A leucine just past the end of a helix stands out on this target, a zinc-binding protein from Burkholderiales. The binder, a nanobody, meets it with both framework and CDR3 residues.

Target sequence: MVYACSGCSSVAQLANAFAVRLDRSGQAEMSCISGVGGRVPALTRIAQSGRPILAIDGCQLACVKACLEGVGVVASRHLVLNRIGATKRQHGECTEAEEAATWQSIRLALSEILLVPESMAGN

Starting nanobody: EVQLVESGGGLVQPGGSLTLSCAASGFTSSYSLTAWYRQAPGKKRELVAFIARDGEPVYMDSVKGRFTISRDNAKNSVYLQMNSLRAEDTAVYYCAASLVRTNEQSWGQGTLVTVSS

The two are predicted to dock like this:
Amino acid sequence: MVYACSGCSSVAQLANAFAVRLDRSGQAEMSCISGVGGRVPALTRIAQSGRPILAIDGCQLACVKACLEGVGVVASRHLVLNRIGATKRQHGECTEAEEAATWQSIRLALSEILLVPESMAGN
Amino acid sequence: EVQLVESGGGLVQPGGSLTLSCAASGFTSSYSLTAWYRQAPGKKRELVAFIARDGEPVYMDSVKGRFTISRDNAKNSVYLQMNSLRAEDTAVYYCAASLVRTNEQSWGQGTLVTVSS
């Protein structure tokens, strides 16, 4: 599962764009963070399903993390874009360089959620 | 049930090349990611590269420019072309795949690559 913020800042819009890109390319399934925050029963149940979760926040306010915590869910990976290479700009856009750099971090975090190596003893 | 079988490992001199193959059996049309991991003696298993279903690859910095991951959906296979091999590339290489719908993951048994004079 992937959840992303969608506020007005450059990093919030980038977070949403990344989640959409993952969903449309078949790499992850995006779900509705607004439904989790609003306590919509069907969407809360999906968040609570025990599936691995990638949470993408734009900035340190961490609205996605807060929504998930509100229903007792801890994401498997939580990324904050303005801490990993994107600059927060109110009512603006991230650069292509910022997008490219942070996209690699998103893809790596996803692989760590979906492919969890077993120990050598787990053979 | 999906099974992954790696092949193509062996002994190679520094600067040499190898191509690793990962063949999948069973129903594979729903894979979201296919990856190569490696584990050197005494070290944790580490990601090398992965490729999405749509063919977009990602490489770790240690292998960028030297390794190429590719996918052949018609053959249900993923390949790792390894060039300019170094002693530090010596490891058991594992193929892995993940299903989006079920979050199930499958791992191969590994193939040994030794880079030595």

Numbering is sequential along each chain, not by an antibody scheme, which makes that leucine L115. The target helix before it carries W103, R107, S111 and L114, and a loop from G26 to E29 lies alongside. All the complexes here are computed models, and every binding outcome is a prediction drawn from them, not a measurement. Each candidate is built on and compared with the working design, the best one so far.

## Candidate 1: F50K

F50, in the binder's CDR2, rests against target R107, L108 and S111. The modeled complex suggests that F50K greatly loosens binding. The lysine cannot be placed reliably, but it probably costs twice, by removing a ring from the helix surface and by bringing positive charge near target R107.

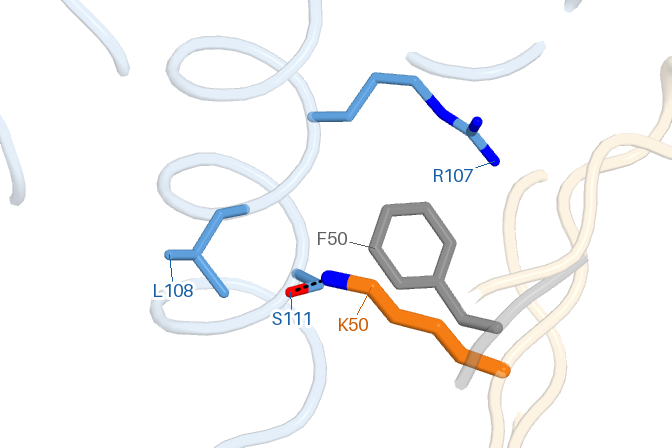
F50K beside target R107, L108 and S111, with the old side chain in gray, the new one in orange and target residues in blue. Here and below, any dashes link polar atoms that lie close in one sampled model; a bond that most other predictions lack is treated as absent in the text.

## Candidate 2: S98V and N103Q

In CDR3, S98 touches target L114 and L115 and hydrogen-bonds to the L114 backbone, while N103 lies against target P52. When it comes to S98V with N103Q, predicted binding gets worse. No dependable arrangement emerges, and neither replacement can be singled out.

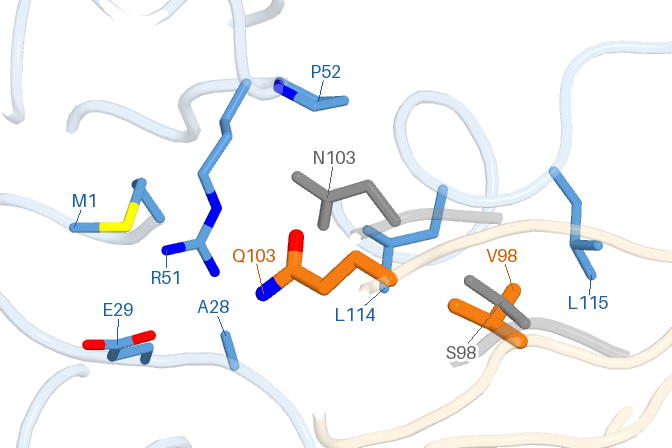
S98V and N103Q, with target residues including P52, L114 and L115.

## Candidate 3: D54Y

D54, in CDR2, sits against target S25. Carrying D54Y, the binder is expected to attach less firmly. The new contacts are uncertain, but a large ring may not fit where the short aspartate does.

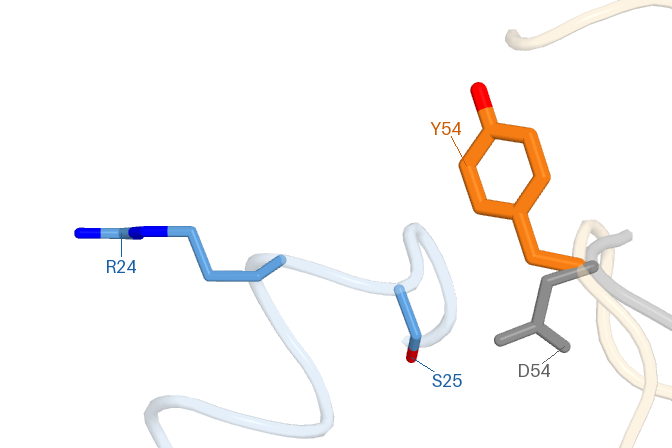
D54Y beside target R24 and S25.

## Candidate 4: S32K and A97G

S32, in CDR1, contacts target Q27, and A97, in CDR3, only grazes target L115. As I read the prediction, S32K with A97G is a non-event for binding. The lysine reaches target L114 and the glycine still grazes L115, so one modest contact may simply stand in for another. Neither replacement is kept.

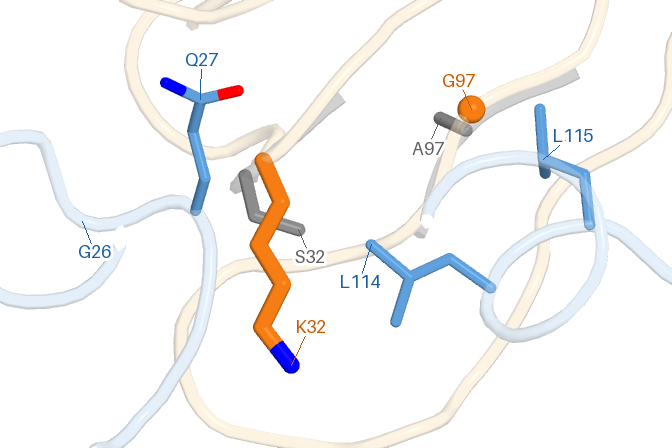
S32K and A97G with target G26, Q27, L114 and L115.

## Candidate 5: L33W

L33, in CDR1, nestles against S111 and L114 of the target helix. The check on L33W shows predicted affinity going down. The model does not settle on a bound position, plausibly because tryptophan is too bulky for this space.

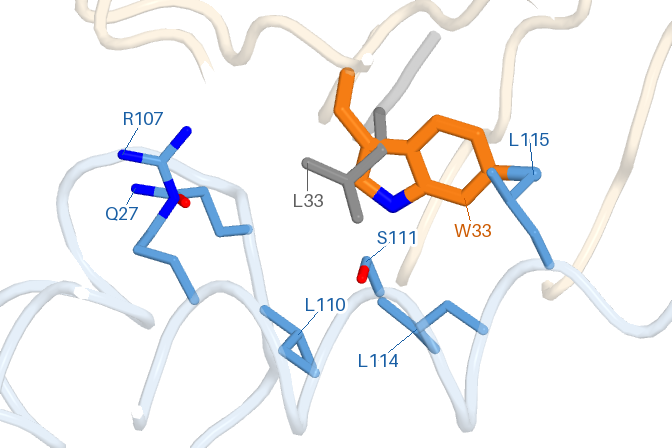
L33W among target residues including S111, L114 and L115.

## Candidate 6: R53L and V58A

In CDR2, R53 has no lasting contact with the target, while V58 leans on target R107. In summary, R53L with V58A is a predicted improvement.

L53 only brushes target S25, A58 hardly reaches target R107, and binder E56 gains packing against target W103. Removing a positive charge near an arginine-bearing surface could help, as could making room around E56, but the two effects cannot be separated. Both replacements enter the working design.

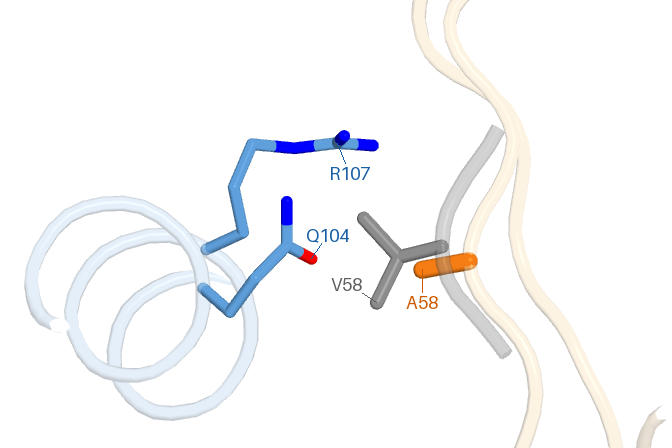
V58A beside target Q104 and R107.

## Candidate 7: E56Q and T102E

E56, in CDR2, lies against target W103 and R107, hydrogen-bonds to both and forms a salt bridge with R107. T102, in CDR3, skims target R51. The model suggests that E56Q with T102E leaves binding about unchanged.

Q56 keeps its packing and backbone hydrogen bond with target R107 but loses the salt bridge and the W103 contacts. E102 finds no steady partner, and CDR3 loses hydrogen bonds to target R51. New contacts, including a hydrogen bond from binder S32 to the target G26 backbone, may compensate. The working design stays as it is.

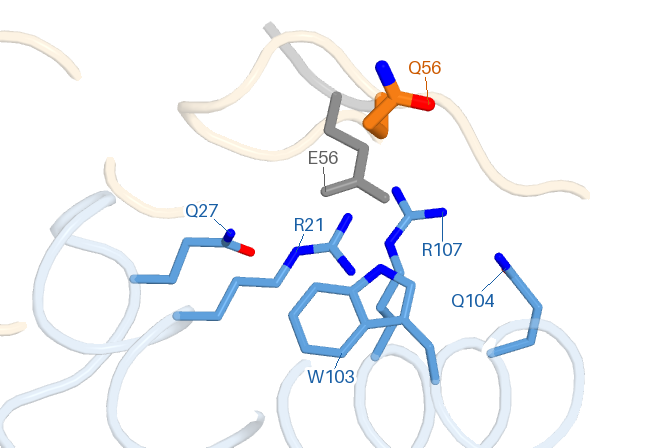
E56Q with target residues including R21, W103 and R107.

## Candidate 8: F50Y and D54I

Binder F50 covers target R107 and S111, and binder D54 meets target S25. With F50Y and D54I, computed binding gets much worse. There is no trustworthy geometry to inspect. The added hydroxyl may crowd the helix, or isoleucine may suit the polar spot by S25 poorly.

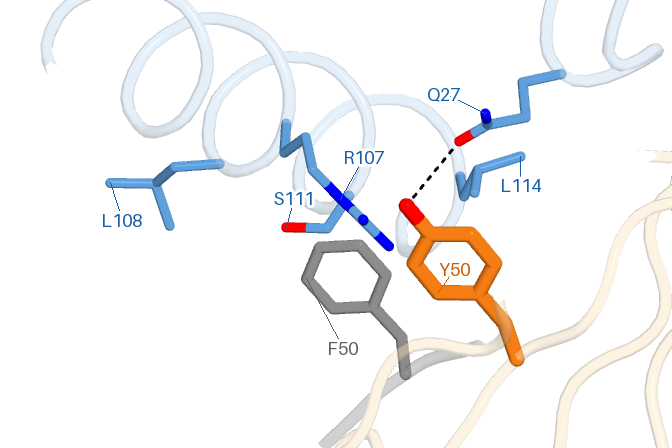
F50Y with target residues including R107, L108 and S111.

## Candidate 9: S32R and P57A

Binder S32 touches target Q27, while P57, in CDR2, is just within reach of target R107. Carrying S32R and P57A, the binder is predicted to hold far less firmly, and its placement becomes uncertain. Lysine is tolerated at position 32 in candidate 4, which casts some suspicion on losing the proline, though arginine may also contribute.

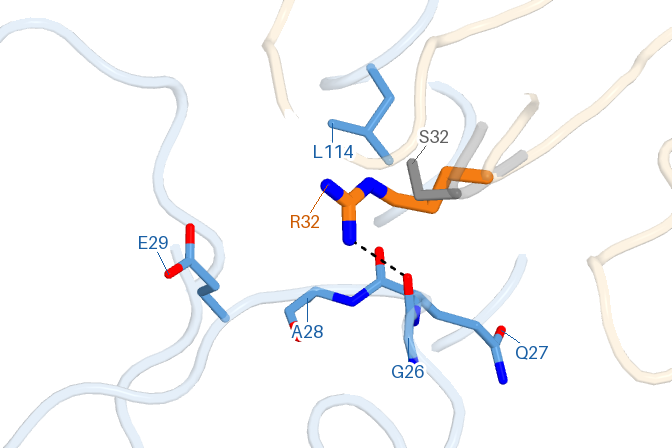
S32R with target residues including G26, Q27 and L114.

## Candidate 10: N103Q

Binder N103 hydrogen-bonds to target R51 and rests on P52 and L114. The way I see the model, N103Q makes little difference to binding. Glutamine only brushes target R51 and P52, and binder R101 loses its salt bridge to target E29. Gains elsewhere, such as a hydrogen bond from binder D54 to target Q27, may offset this. The replacement is not kept.

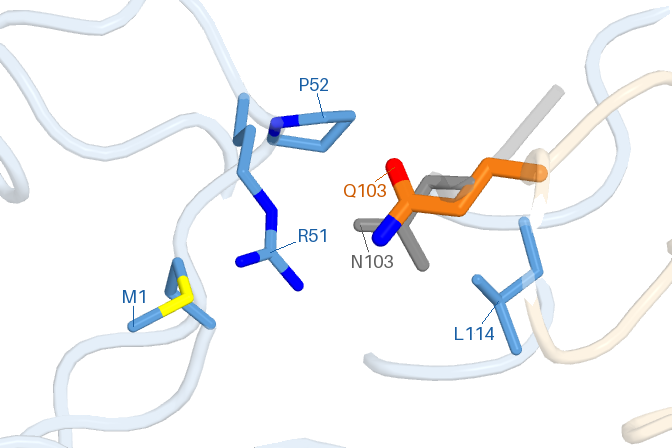
N103Q with target M1, R51, P52 and L114.

## Candidate 11: S29L and L33R

In CDR1, S29 makes no stable target contact, whereas L33 fits against target L110, S111 and L114. For S29L with L33R, predicted affinity is sharply down. No reliable complex results. The likelier cause is the arginine, which puts a charge among leucines, but this pair does not isolate it.

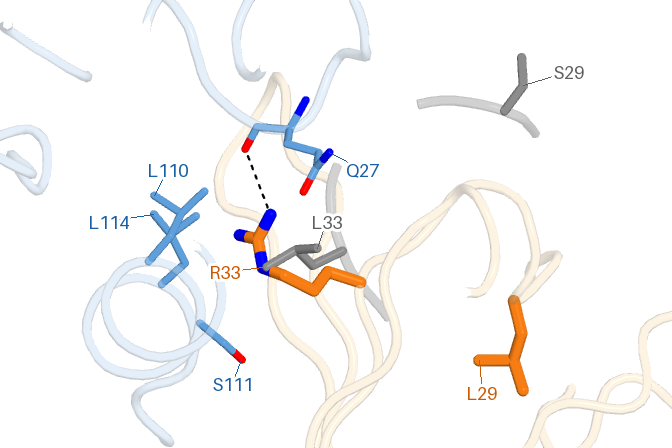
S29L and L33R with target Q27, L110, S111 and L114.

## Candidate 12: S32Y

Binder S32 lies against target Q27. The verdict on S32Y is a predicted setback. Tyrosine makes only glancing contact with target G26, binder L33 loses its packing on target S111, and binder N103 loses its hydrogen bond to target R51. The rigid ring seems to disturb its neighbors while adding little itself.

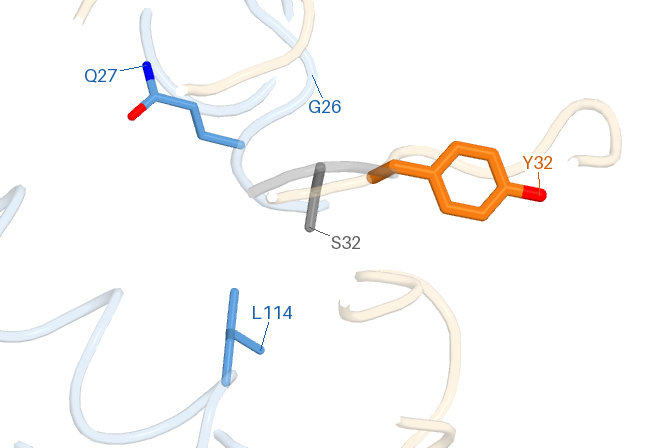
S32Y beside target G26, Q27 and L114.

## Candidate 13: L33R

Here L33R alone replaces the binder leucine that touches target L110, S111 and L114. Modeling suggests that it loosens binding greatly, with no convincing bound arrangement. Arginine is thus enough to produce a loss like that of candidate 11, probably because burying its charge in a mostly nonpolar patch is costly.

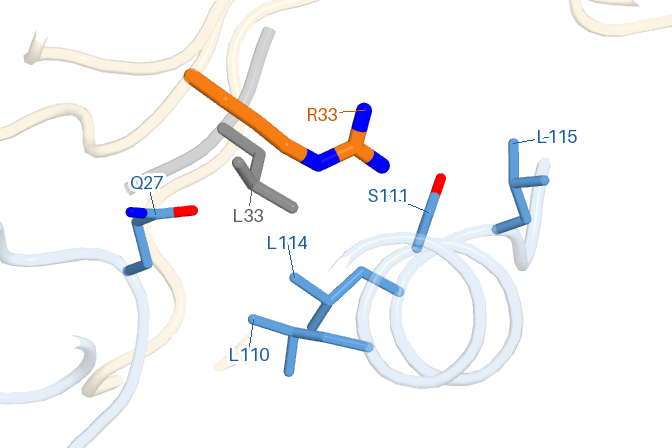
L33R among target residues including L110, S111 and L114.

## Candidate 14: D54Y

D54Y returns, now alongside binder L53 and A58, with the aspartate still against target S25. In this setting, predicted binding gets much worse. The contacts again cannot be established, but a loss in both backgrounds suggests that the position accommodates a bulky ring poorly.

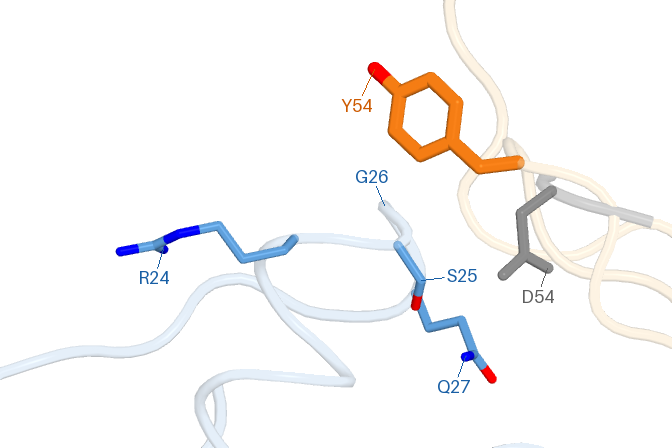
D54Y with target R24, S25, G26 and Q27.

## Candidate 15: E56H and N103D

Binder E56 engages target W103 and R107, and binder N103 contacts target R51, P52 and L114. With E56H and N103D, the binder is expected to attach less firmly.

H56 retains only the backbone hydrogen bond to target R107, while D103 forms a salt bridge with target R51 and still touches P52. The new bridge apparently fails to cover the losses. Unlike glutamine in candidate 7, histidine gives up the packing on R107, which may matter.

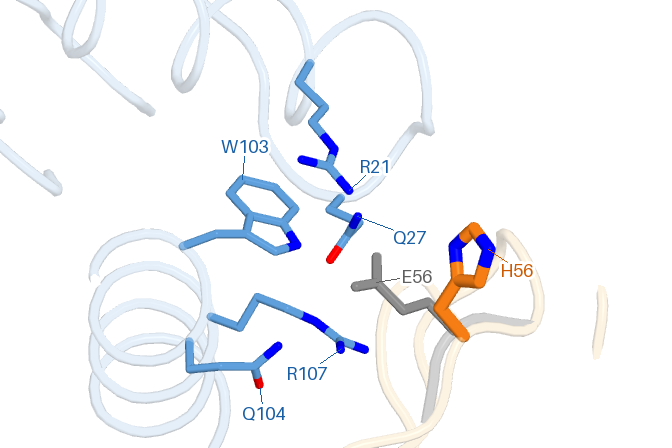
E56H with target residues including R21, W103 and R107.

## Candidate 16: S98I

Binder S98 sits against target L114 and L115. I read S98I as a gain for predicted binding. Isoleucine presses on target L115, and binder Y31 picks up a hydrogen bond to target D23 and packing on D23 and A28, although some contacts elsewhere lapse.

A larger nonpolar side chain plausibly suits the leucine. Yet valine here is part of a losing pair in candidate 2, so shape or context probably matters too. S98I joins the working design.

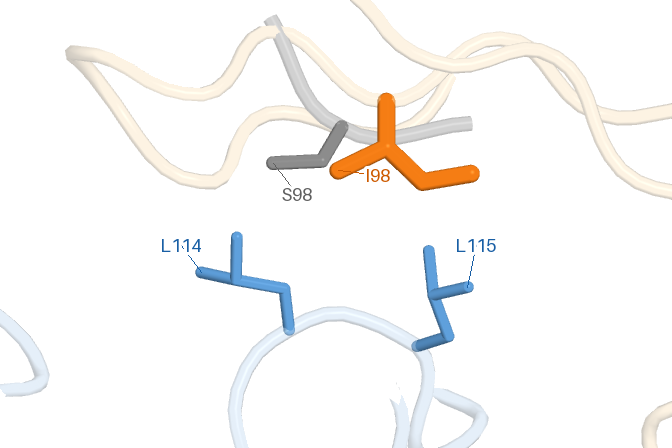
S98I beside target L114 and L115.

## Candidate 17: L33T and D54N

Binder L33 now contacts target Q27 and L115, and binder D54 only grazes target S25. Checking L33T with D54N, we find computed affinity far lower.

T33 keeps target L115 but loses Q27, while N54 settles against target S25. Binder S32 loses its backbone hydrogen bond with target G26, and binder V100 loses contact with target L114. Threonine may underfill the leucine's space, though asparagine could share the blame.

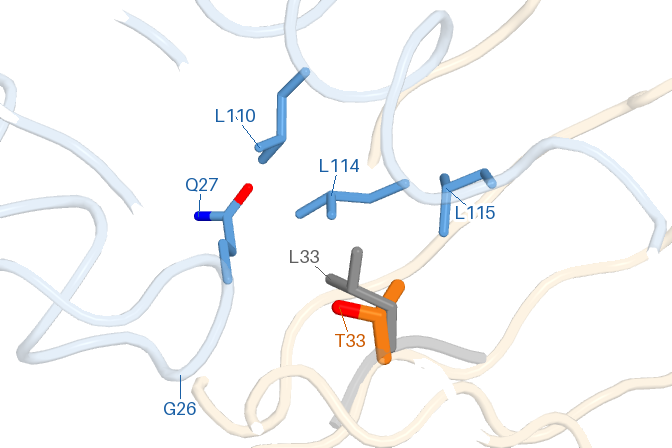
L33T with target residues including Q27, L114 and L115.

## Candidate 18: P57M

Binder P57 has only marginal contact with target R107. In sum, P57M is a large predicted setback, and it leaves no well-defined complex. The contacts do not explain this. Proline may hold CDR2 in shape next to E56, which would also fit candidate 9.

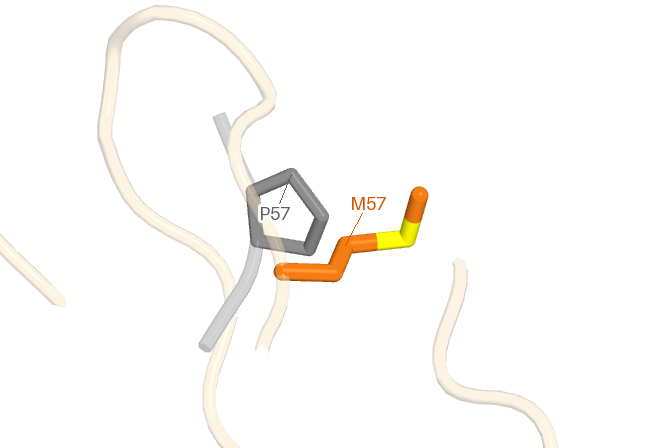
P57M, with no target residue close enough to be drawn.

## Candidate 19: S32Q and N103V

Binder S32 shares a backbone-to-backbone hydrogen bond with target G26, and binder N103 rests on target P52. The modeled complex suggests that S32Q with N103V tightens binding.

Q32 preserves the backbone bond, while V103 touches both P52 and L114 of the target. Binder Q105 gains a hydrogen bond to the target E118 backbone, although binder R101 comes near the like charge of target R51. Better nonpolar packing by valine is a reasonable explanation, but neither replacement is tested alone. Both are kept.

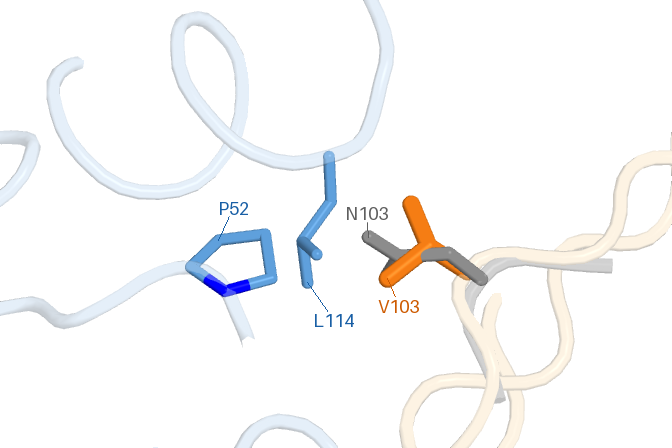
N103V beside target P52 and L114.

## What the target wants

Candidate 19 is the best design overall. It carries S32Q, R53L, V58A, S98I and N103V, and is predicted to bind far better than the starting nanobody.

Final sequence: EVQLVESGGGLVQPGGSLTLSCAASGFTSSYQLTAWYRQAPGKKRELVAFIALDGEPAYMDSVKGRFTISRDNAKNSVYLQMNSLRAEDTAVYYCAAILVRTVEQSWGQGTLVTVSS

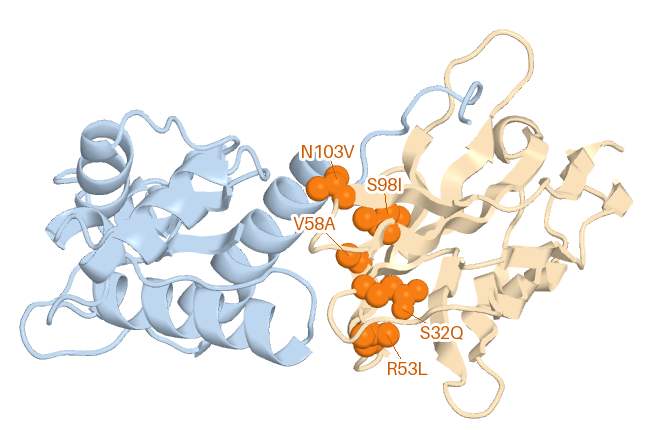
The whole final complex, with the target in pale blue, the binder in pale orange and side chains that differ from the start as orange spheres.

The predictions favor a largely nonpolar surround for target L115, supplied by binder L33, Y37, L47, F50 and I98. Binder V100 and V103 extend this packing to target L114, and framework R45 and W107 cover target P117. Single replacements give the clearest support for leucine at binder position 33, phenylalanine at 50 and isoleucine at 98. The framework contacts are untested.

Around that core, the favored design makes polar contacts. Binder E56 pairs with target R21 and R107, binder Y31 with target D23, and binder R101 with target E29, while binder Q32 and Q105 hydrogen-bond to the target backbone. The charge at position 56 may be dispensable, since glutamine is tolerated in one pair. Elsewhere in CDR2, the predictions favor keeping the short D54 and the rigid P57, and taking L53 and A58 together.

They disfavor arginine or tryptophan at binder position 33, lysine at 50, tyrosine at 32 or 54, and methionine at 57. For this target, the models favor well-fitted nonpolar side chains along the helix and its end, without added positive charge at the core or added bulky rings beside the target's S25 to Q27 stretch.